The target is a DinB-like domain-containing protein from Cytophagales.

Target sequence: MKNSLIKQFDLTLDIRNNVLKSLEQEDILFKIPESFNNHILWNAGHLMATHQMLLYSFSGSKERLDADFIKKYAKGTIPEEGVNQNDLVYVKENLIASVNQAKQDYESGYFGAYKSLTTSFGTTLASVEDAVQYIVLHEAMHYGQIKMLEKLLI

Starting nanobody, numbered sequentially along the chain: QVKLEESGGGSVQAGGSLRLSCAASGHILSVINMGWFRQVPGKEREGVARIWTDFELMWYADSVRDRFTISQDNAKNTVYLQMNSLKLEDTAIYYCTLADYRDFDFDDENAVWGQGTQVTVSS

In silico complex, binder last:
Amino acid sequence: MKNSLIKQFDLTLDIRNNVLKSLEQEDILFKIPESFNNHILWNAGHLMATHQMLLYSFSGSKERLDADFIKKYAKGTIPEEGVNQNDLVYVKENLIASVNQAKQDYESGYFGAYKSLTTSFGTTLASVEDAVQYIVLHEAMHYGQIKMLEKLLI
Amino acid sequence: QVKLEESGGGSVQAGGSLRLSCAASGHILSVINMGWFRQVPGKEREGVARIWTDFELMWYADSVRDRFTISQDNAKNTVYLQMNSLKLEDTAIYYCTLADYRDFDFDDENAVWGQGTQVTVSS
């Protein structure tokens, strides 16, 4: 694995570790401020869902996380109402583990031929390596949203 | 059941633009992709553009990548295809489709298809 790719996985892990710290504040994780469409837990779940989509689905590979979870957190604007303790446990268990699994899957040749796609920024992702790089950006954006939600709710 | 209502299309001179719309209605329970295929009579249909609406990820055929743009409204139930710099070879029937987000190898039995919209480009 090239050094640049290793660093991109490590940056994703660094972001995910900080998201885990935010998830320690359990009393605010499911609160949606009036001007927002989602909450902290949803943003953490969305990181995981998009990671699976970009690396696994678009490479023609079977996802490592539950399909129902991926579908649930792929809906970008309307999280379910109320507290979901099972989802919180699942997110805490899989935030770091899913990135480490993706590193192993890359090294073992698990990912198939990548279906080129264009992001909302207009960037074309033509390979798994392109997706790994874009994931760092996407996760930093959602970490920023988590930090804004914390500031509003603390 | 999901239904697709298509609009737009028509005739335009080469170099012109058209915008197609596709509105999905009915019971949409899962994460989806939407987009267009096109078919020239006597030829196999081909994919044009698709959007994974909940992820804002887009795919384009190489023949249209820099000329066509797929987008969605905020409700994610309506998608648009902006077709710029139209060429004679873009003349076809354009079909809106909707499928599960994992369906990259369209199975006609599992995809929802619109009625088709004629696009005609003349010199």
């Amino acid at each position: 694995m090239k050094n640049s790719l290793i660093k991109q996985f490590d940056l994703t892990l660094d972001i995910r570790n900080n998201v885990l710290k935010s998830l320690e504040q359990e009393d605010i994780l499911f609160k949606i401020p009036e001007s927002f469409n989602n909450h902290i837990l949803w943003n953490a779940g969305h990181l995981m869902a998009t990671h699976q989509m970009l690396l696994y689905s678009f490479s023609g590979s079977k996802e490592r996380l539950d399909a129902d979870f991926i579908k649930k957190y792929a809906k970008g604007t309307i999280p379910e109402e109320g507290v979901n303790q099972n989802d919180l446990v699942y997110v805490k268990e899989n935030l770091i583990a899913s990135v480490n699994q993706a590193k192993q899957d890359y090294e073992s040749g698990y990912f198939g031929a990548y279906k080129s796609l264009t992001t909302s920024f207009g960037t074309t992702l033509a390979s798994v390596e392109d997706a790994v790089q874009y994931i760092v950006l996407h996760e930093a954006m959602h970490y920023g949203q988590i930090k804004m939600l914390e500031k509003l709710l603390i | 059941q999901v239904k697709l209502e298509e609009s737009g299309g028509g005739s335009v001179q080469a170099g012109g633009s058209l915008r197609l719309s596709c509105a999905a209605s009915g019971h949409i329970l899962s994460v989806i992709n939407m987009g267009w295929f096109r078919q020239v009579p006597g030829k196999e249909r081909e994919g044009v553009a698709r959007i994974w609406t909940d992820f804002e990820l887009m795919w384009y055929a190489d023949s249209v990548r820099d000329r066509f743009t797929i987008s969605q409204d905020n409700a994610k139930n309506t998608v648009y295809l902006q077709m710029n710099s139209l060429k004679l070879e873009d003349t076809a029937i354009y079909y809106c489709t909707l499928a599960d987000y994992r369906d990259f190898d369209f199975d006609d039995e599992n995809a929802v298809w619109g009625q088709g919209t004629q696009v005609t480009v003349s010199s």

All structures and outcomes here are computed predictions, and none has been measured in an assay.

The first design is L29D+W52Y+E56D+Y101W. In the nanobody, Leu29 has no steady partner, while Trp52 rests on target Met53 and Phe58, Glu56 pairs backbones with target Ser120, and Tyr101 lies against target Met53, Ile70 and Lys71. Versus the starting nanobody, our initial reference, this variant is probably the weaker binder. It cannot be placed reliably on the target, so no single swap can be blamed.

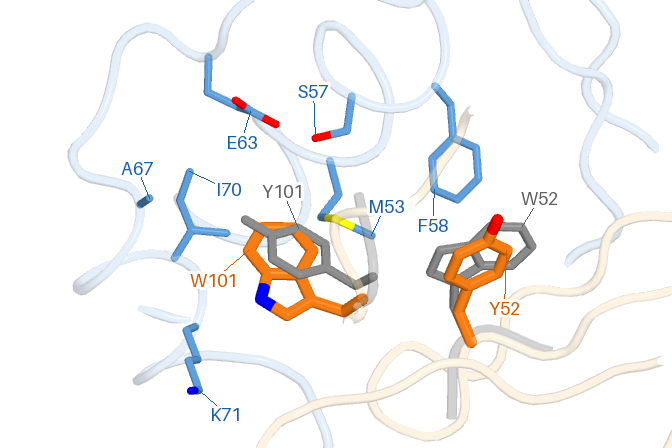
Y101W and W52Y near target Met53, Phe58 and Ile70, with old side chains gray, new ones orange and target residues blue. These views use one predicted model apiece and draw its polar contacts as dashes; a bond that most other predictions lack is treated as absent in the text.

M58S shortens a CDR2 residue that leans on target Thr118 and shares a backbone hydrogen bond with it. The bottom line is predicted binding essentially unaffected, and the reference stays. The pose is uncertain, but a bond between backbones may care little about the side chain.

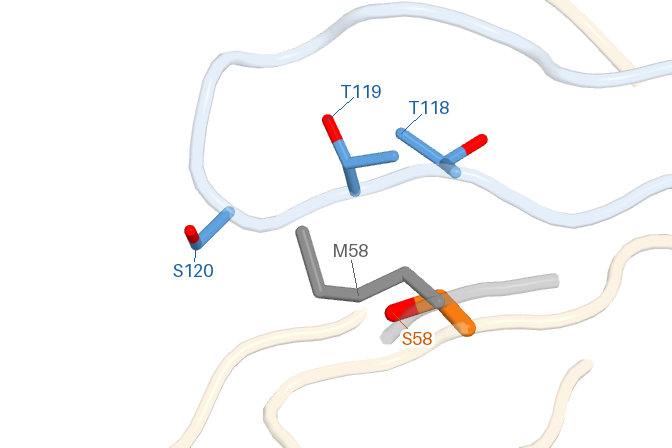
M58S beside target Thr118, Thr119 and Ser120.

Next is I28L+F55L+E56L+L57F. Binder Ile28 makes no lasting contact; Phe55 sits on target Thr50, Met53 and Ala74, Glu56 on target Ser120, and Leu57 on target Leu54, Phe58 and Thr119. The predicted effect on binding is negative. No dependable pose emerges to explain why.

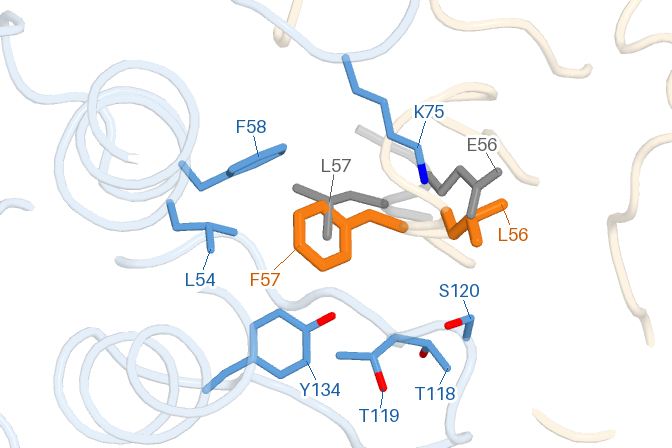
L57F and E56L near target Leu54, Phe58, Lys75 and Ser120.

D54G removes a CDR2 side chain that lies against target Ala74 and Lys75. This variant is expected to gain a great deal of affinity, and it becomes the reference. Gly54 now makes a backbone hydrogen bond with target Lys75, and binder Phe55 reaches target Ala49, although Leu57 leaves target Thr119. Glycine's small size and backbone freedom probably let the two loops settle closer together.

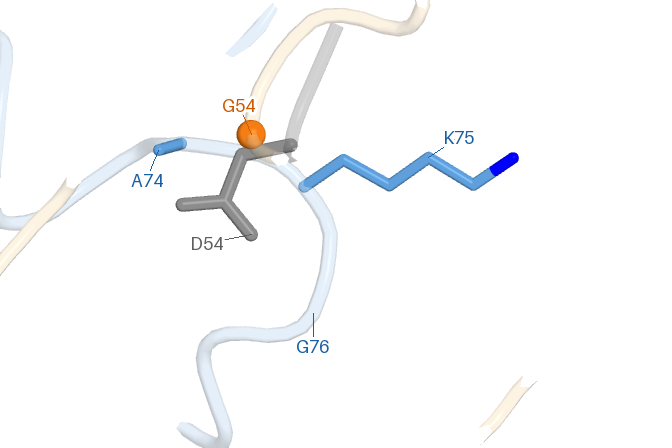
D54G beside target Ala74, Lys75 and Gly76.

L29D alone puts a charge in place of the unengaged CDR1 leucine. Versus the reference, it is probably an equally good binder, and it is not kept. Asp29 forms a salt bridge with target Lys71, but binder Glu56 lets go of target Ser120, so gains and losses may cancel.

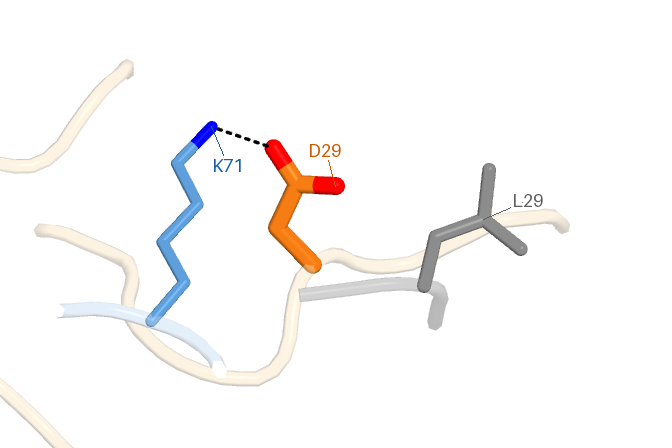
L29D with target Lys71.

W52I+F55V+W59H+Y101W changes the three binder aromatics around target Met53, along with Trp59, which only grazes target Lys115 and Ser116. The bottom line is much poorer predicted binding. The pose is unresolved, though replacing two rings with smaller branched side chains plausibly leaves hydrophobic surface uncovered.

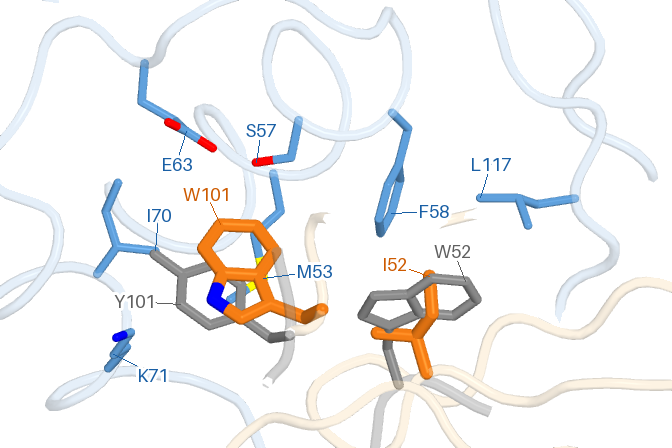
Y101W and W52I near target Met53, Phe58 and Ile70.

G54R puts a long, positive side chain on the binder residue that pairs backbones with target Lys75. The computed effect on binding is strongly negative. There is no trustworthy pose, but arginine likely crowds the target loop and may also be repelled by its lysine.

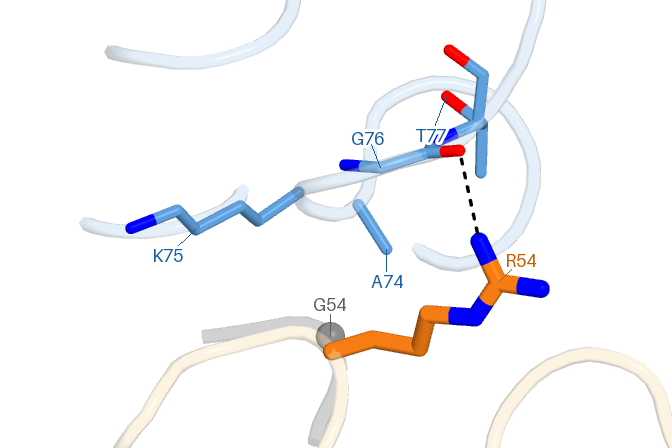
G54R beside the target loop from Ala74 to Thr77.

In F55W+A99S+Y101W+F104V, binder Phe55 and Tyr101 start out sharing target Met53, Ala99 has no steady contact, and Phe104 covers target Ser57, Phe58 and Lys115. This variant is expected to lose affinity. Trp55 hydrogen-bonds to target Thr50 and Val104 still meets target Phe58, but binder Glu56 parts from target Ser120 and Asp100 loses its salt bridge to target Lys71. Perhaps the larger ring at 55 displaces CDR2, though it is not tested alone.

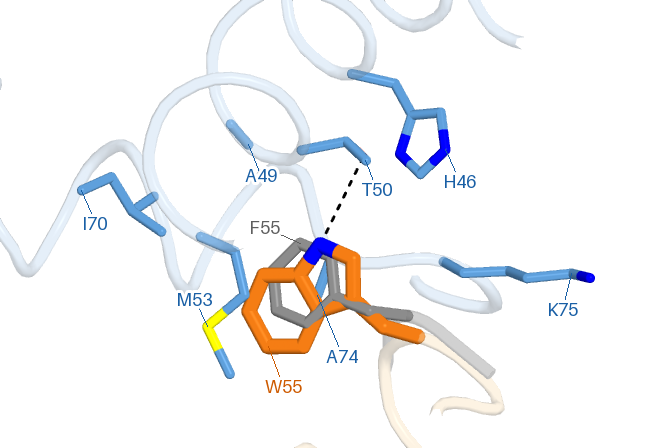
F55W among target Thr50, Met53, Ile70 and Ala74.

W52Y+E56D+Y101W+F104I changes two binder rings on target Phe58, Trp52 and Phe104, plus Tyr101 on the target's Ile70 helix and Glu56, which now has a salt bridge to target Lys75. Versus the reference, this is probably the stronger binder, and all four swaps carry forward. Tyr52 touches target Phe58 and Leu117, Asp56 keeps the bridge, Trp101 extends to target Ala67, and Ile104 stays on Phe58. Binder Leu57, Tyr60 and Asp105 also pick up target Thr119, Thr118 and Lys115, respectively, suggesting that less bulk around Phe58 lets the nanobody approach the neighboring strand. Three of these swaps were in the first design, so their value apparently depends on their company.

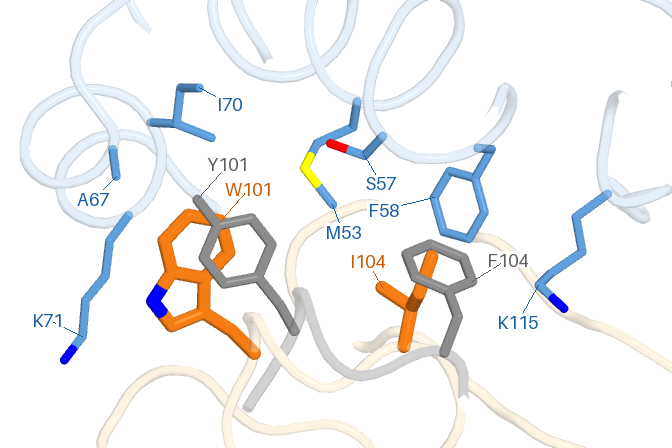
Y101W and F104I near target Phe58, Ala67, Ile70 and Lys115.

S30G+G54P+L57G+I104L alters the binder's unengaged Ser30, Gly54 on target Lys75, Leu57 among target Leu54, Phe58, Leu117 and Thr119, and Ile104 on target Phe58. The bottom line is poorer predicted binding. Pro54 loses the backbone bond, Gly57 merely brushes the strand, and binder Phe55 slips off target Ala49 and Thr50. Proline's rigid backbone and the missing leucine side chain could both contribute.

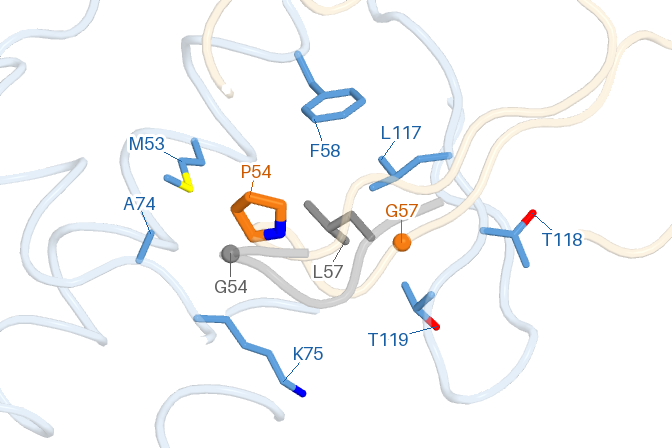
L57G and G54P near target Phe58, Lys75 and Leu117.

R102K replaces a CDR3 arginine that forms a salt bridge with target Glu63 and rests on target Ala67. The modelled effect on binding is about neutral, leaving the reference unchanged. Lys102 keeps the Ala67 contact without the bridge, which suggests that bridge is worth little.

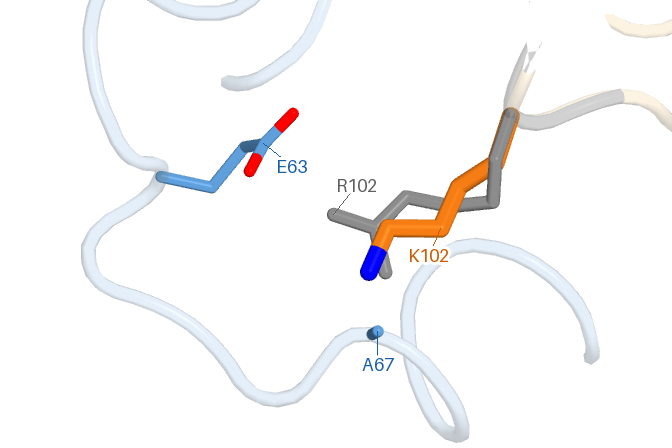
R102K with target Glu63 and Ala67.

D108P changes a CDR3 residue with no stable hold on the target. This variant is expected to keep roughly the affinity of the reference, which stands. Proline finds no partner either, and the loop seems to tolerate it.

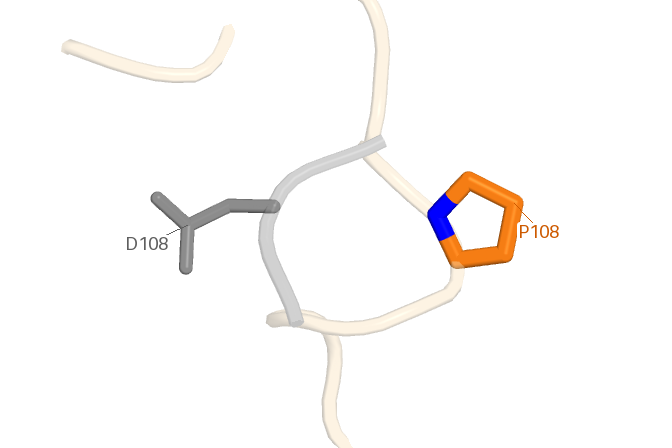
D108P, with the old binder laid onto the new pose and no target residue close enough to draw.

L29D+R102K+D108P combines three swaps already tried singly; of the old residues, only Arg102 holds the target, at Glu63 and Ala67. Versus the reference, this is probably the stronger binder, and it takes over. Asp29 bridges to target Lys71, Lys102 just skims target Ala67, Pro108 remains unengaged, and binder Trp101 comes off target Met53. The new bridge and a stiffer CDR3 may add up, but the contacts do not explain why individually neutral swaps help together.

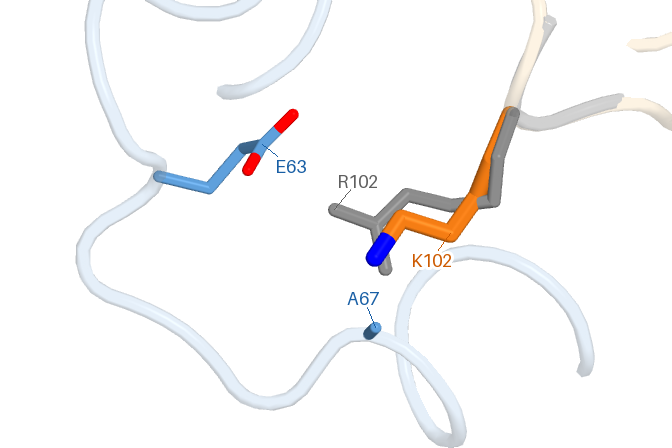
R102K within the triple swap, near target Glu63 and Ala67.

F55D puts a carboxylate where the binder's ring lies on target Ala49, Thr50, Met53 and Ala74. The bottom line is far poorer predicted binding. Asp55 retains only Met53, and it probably both underfills this largely nonpolar patch and pays to shed its water.

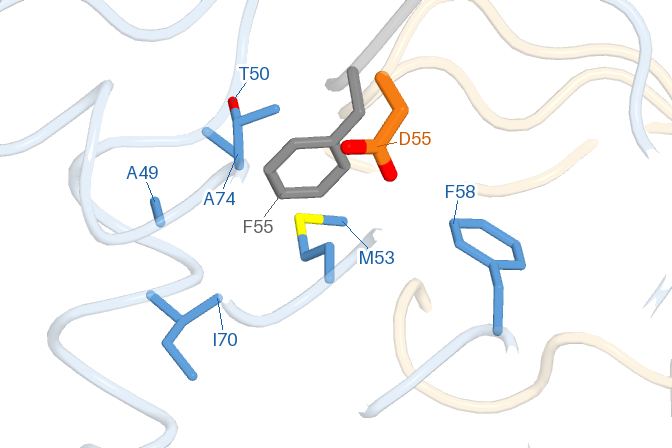
F55D among target Ala49, Thr50, Met53 and Ala74.

D29E+G54V+F55V+W101F changes that same ring, along with binder Asp29 on target Lys71, Gly54 on target Lys75, and Trp101 on target Ala67, Ile70 and Lys71. The predicted effect on binding is strongly negative. The salt bridge and backbone bond survive, but Val54 now occupies target Met53 and Ala74, while Val55 shifts toward target Leu54 and Phe58, and binder Asp56 loses its backbone bond to target Ser120. A side chain at 54 may be pushing CDR2 out of position.

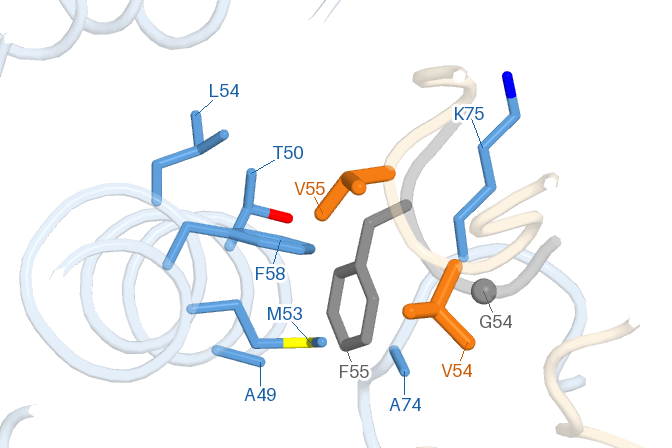
F55V and G54V near target Met53, Leu54, Phe58 and Ala74.

D29E+G54W+D56Q+L57W again changes binder Asp29 and Gly54, now with Asp56, which holds target Lys75 and Ser120, and Leu57, wedged between target helix and strand. This variant is expected to lose much of its affinity. Both tryptophans find plenty to touch and Trp54 keeps the backbone bond, yet Gln56 loses both polar links and binder Phe55 leaves target Ala49. The added bulk probably spoils the fit of its neighbors.

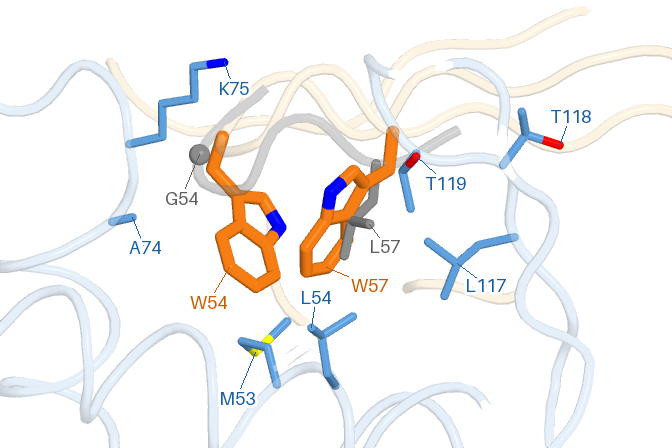
L57W and G54W near target Met53, Leu54, Ala74 and Leu117.

The best design overall is L29D+W52Y+D54G+E56D+Y101W+R102K+F104I+D108P, predicted to bind far better than the start, with a confidently modelled interface.

Final sequence: QVKLEESGGGSVQAGGSLRLSCAASGHIDSVINMGWFRQVPGKEREGVARIYTGFDLMWYADSVRDRFTISQDNAKNTVYLQMNSLKLEDTAIYYCTLADWKDIDFDPENAVWGQGTQVTVSS

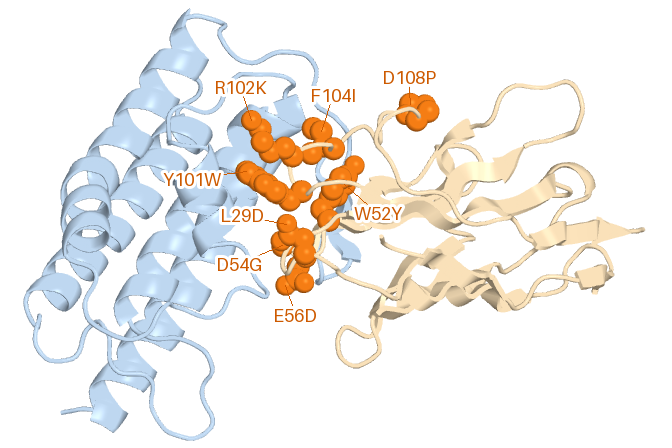
The whole final complex, with the target pale blue, the binder pale orange and side chains that differ from the start as orange spheres.

The predictions favor a binder built around a close-fitting CDR2. The clearest preferences, each isolated by a single swap, are glycine at 54, against the backbone of target Lys75, and phenylalanine at 55, on target Ala49, Thr50, Met53 and Ala74. Beside them, the models favor an acid at 56 for target Lys75, leucine at 57, and backbone pairing with target Thr118 and Ser120.

Supported only in combination are binder Tyr52 and Ile104 on target Phe58, Trp101 along the target's Ile70 helix, and Asp29 facing target Lys71, accompanied by Lys102 and Pro108. The things to avoid are a side chain at 54, a negative charge at 55 and, less certainly, changes of size at 55 or 57. Extra contacts seem to be worth little if they unseat this loop.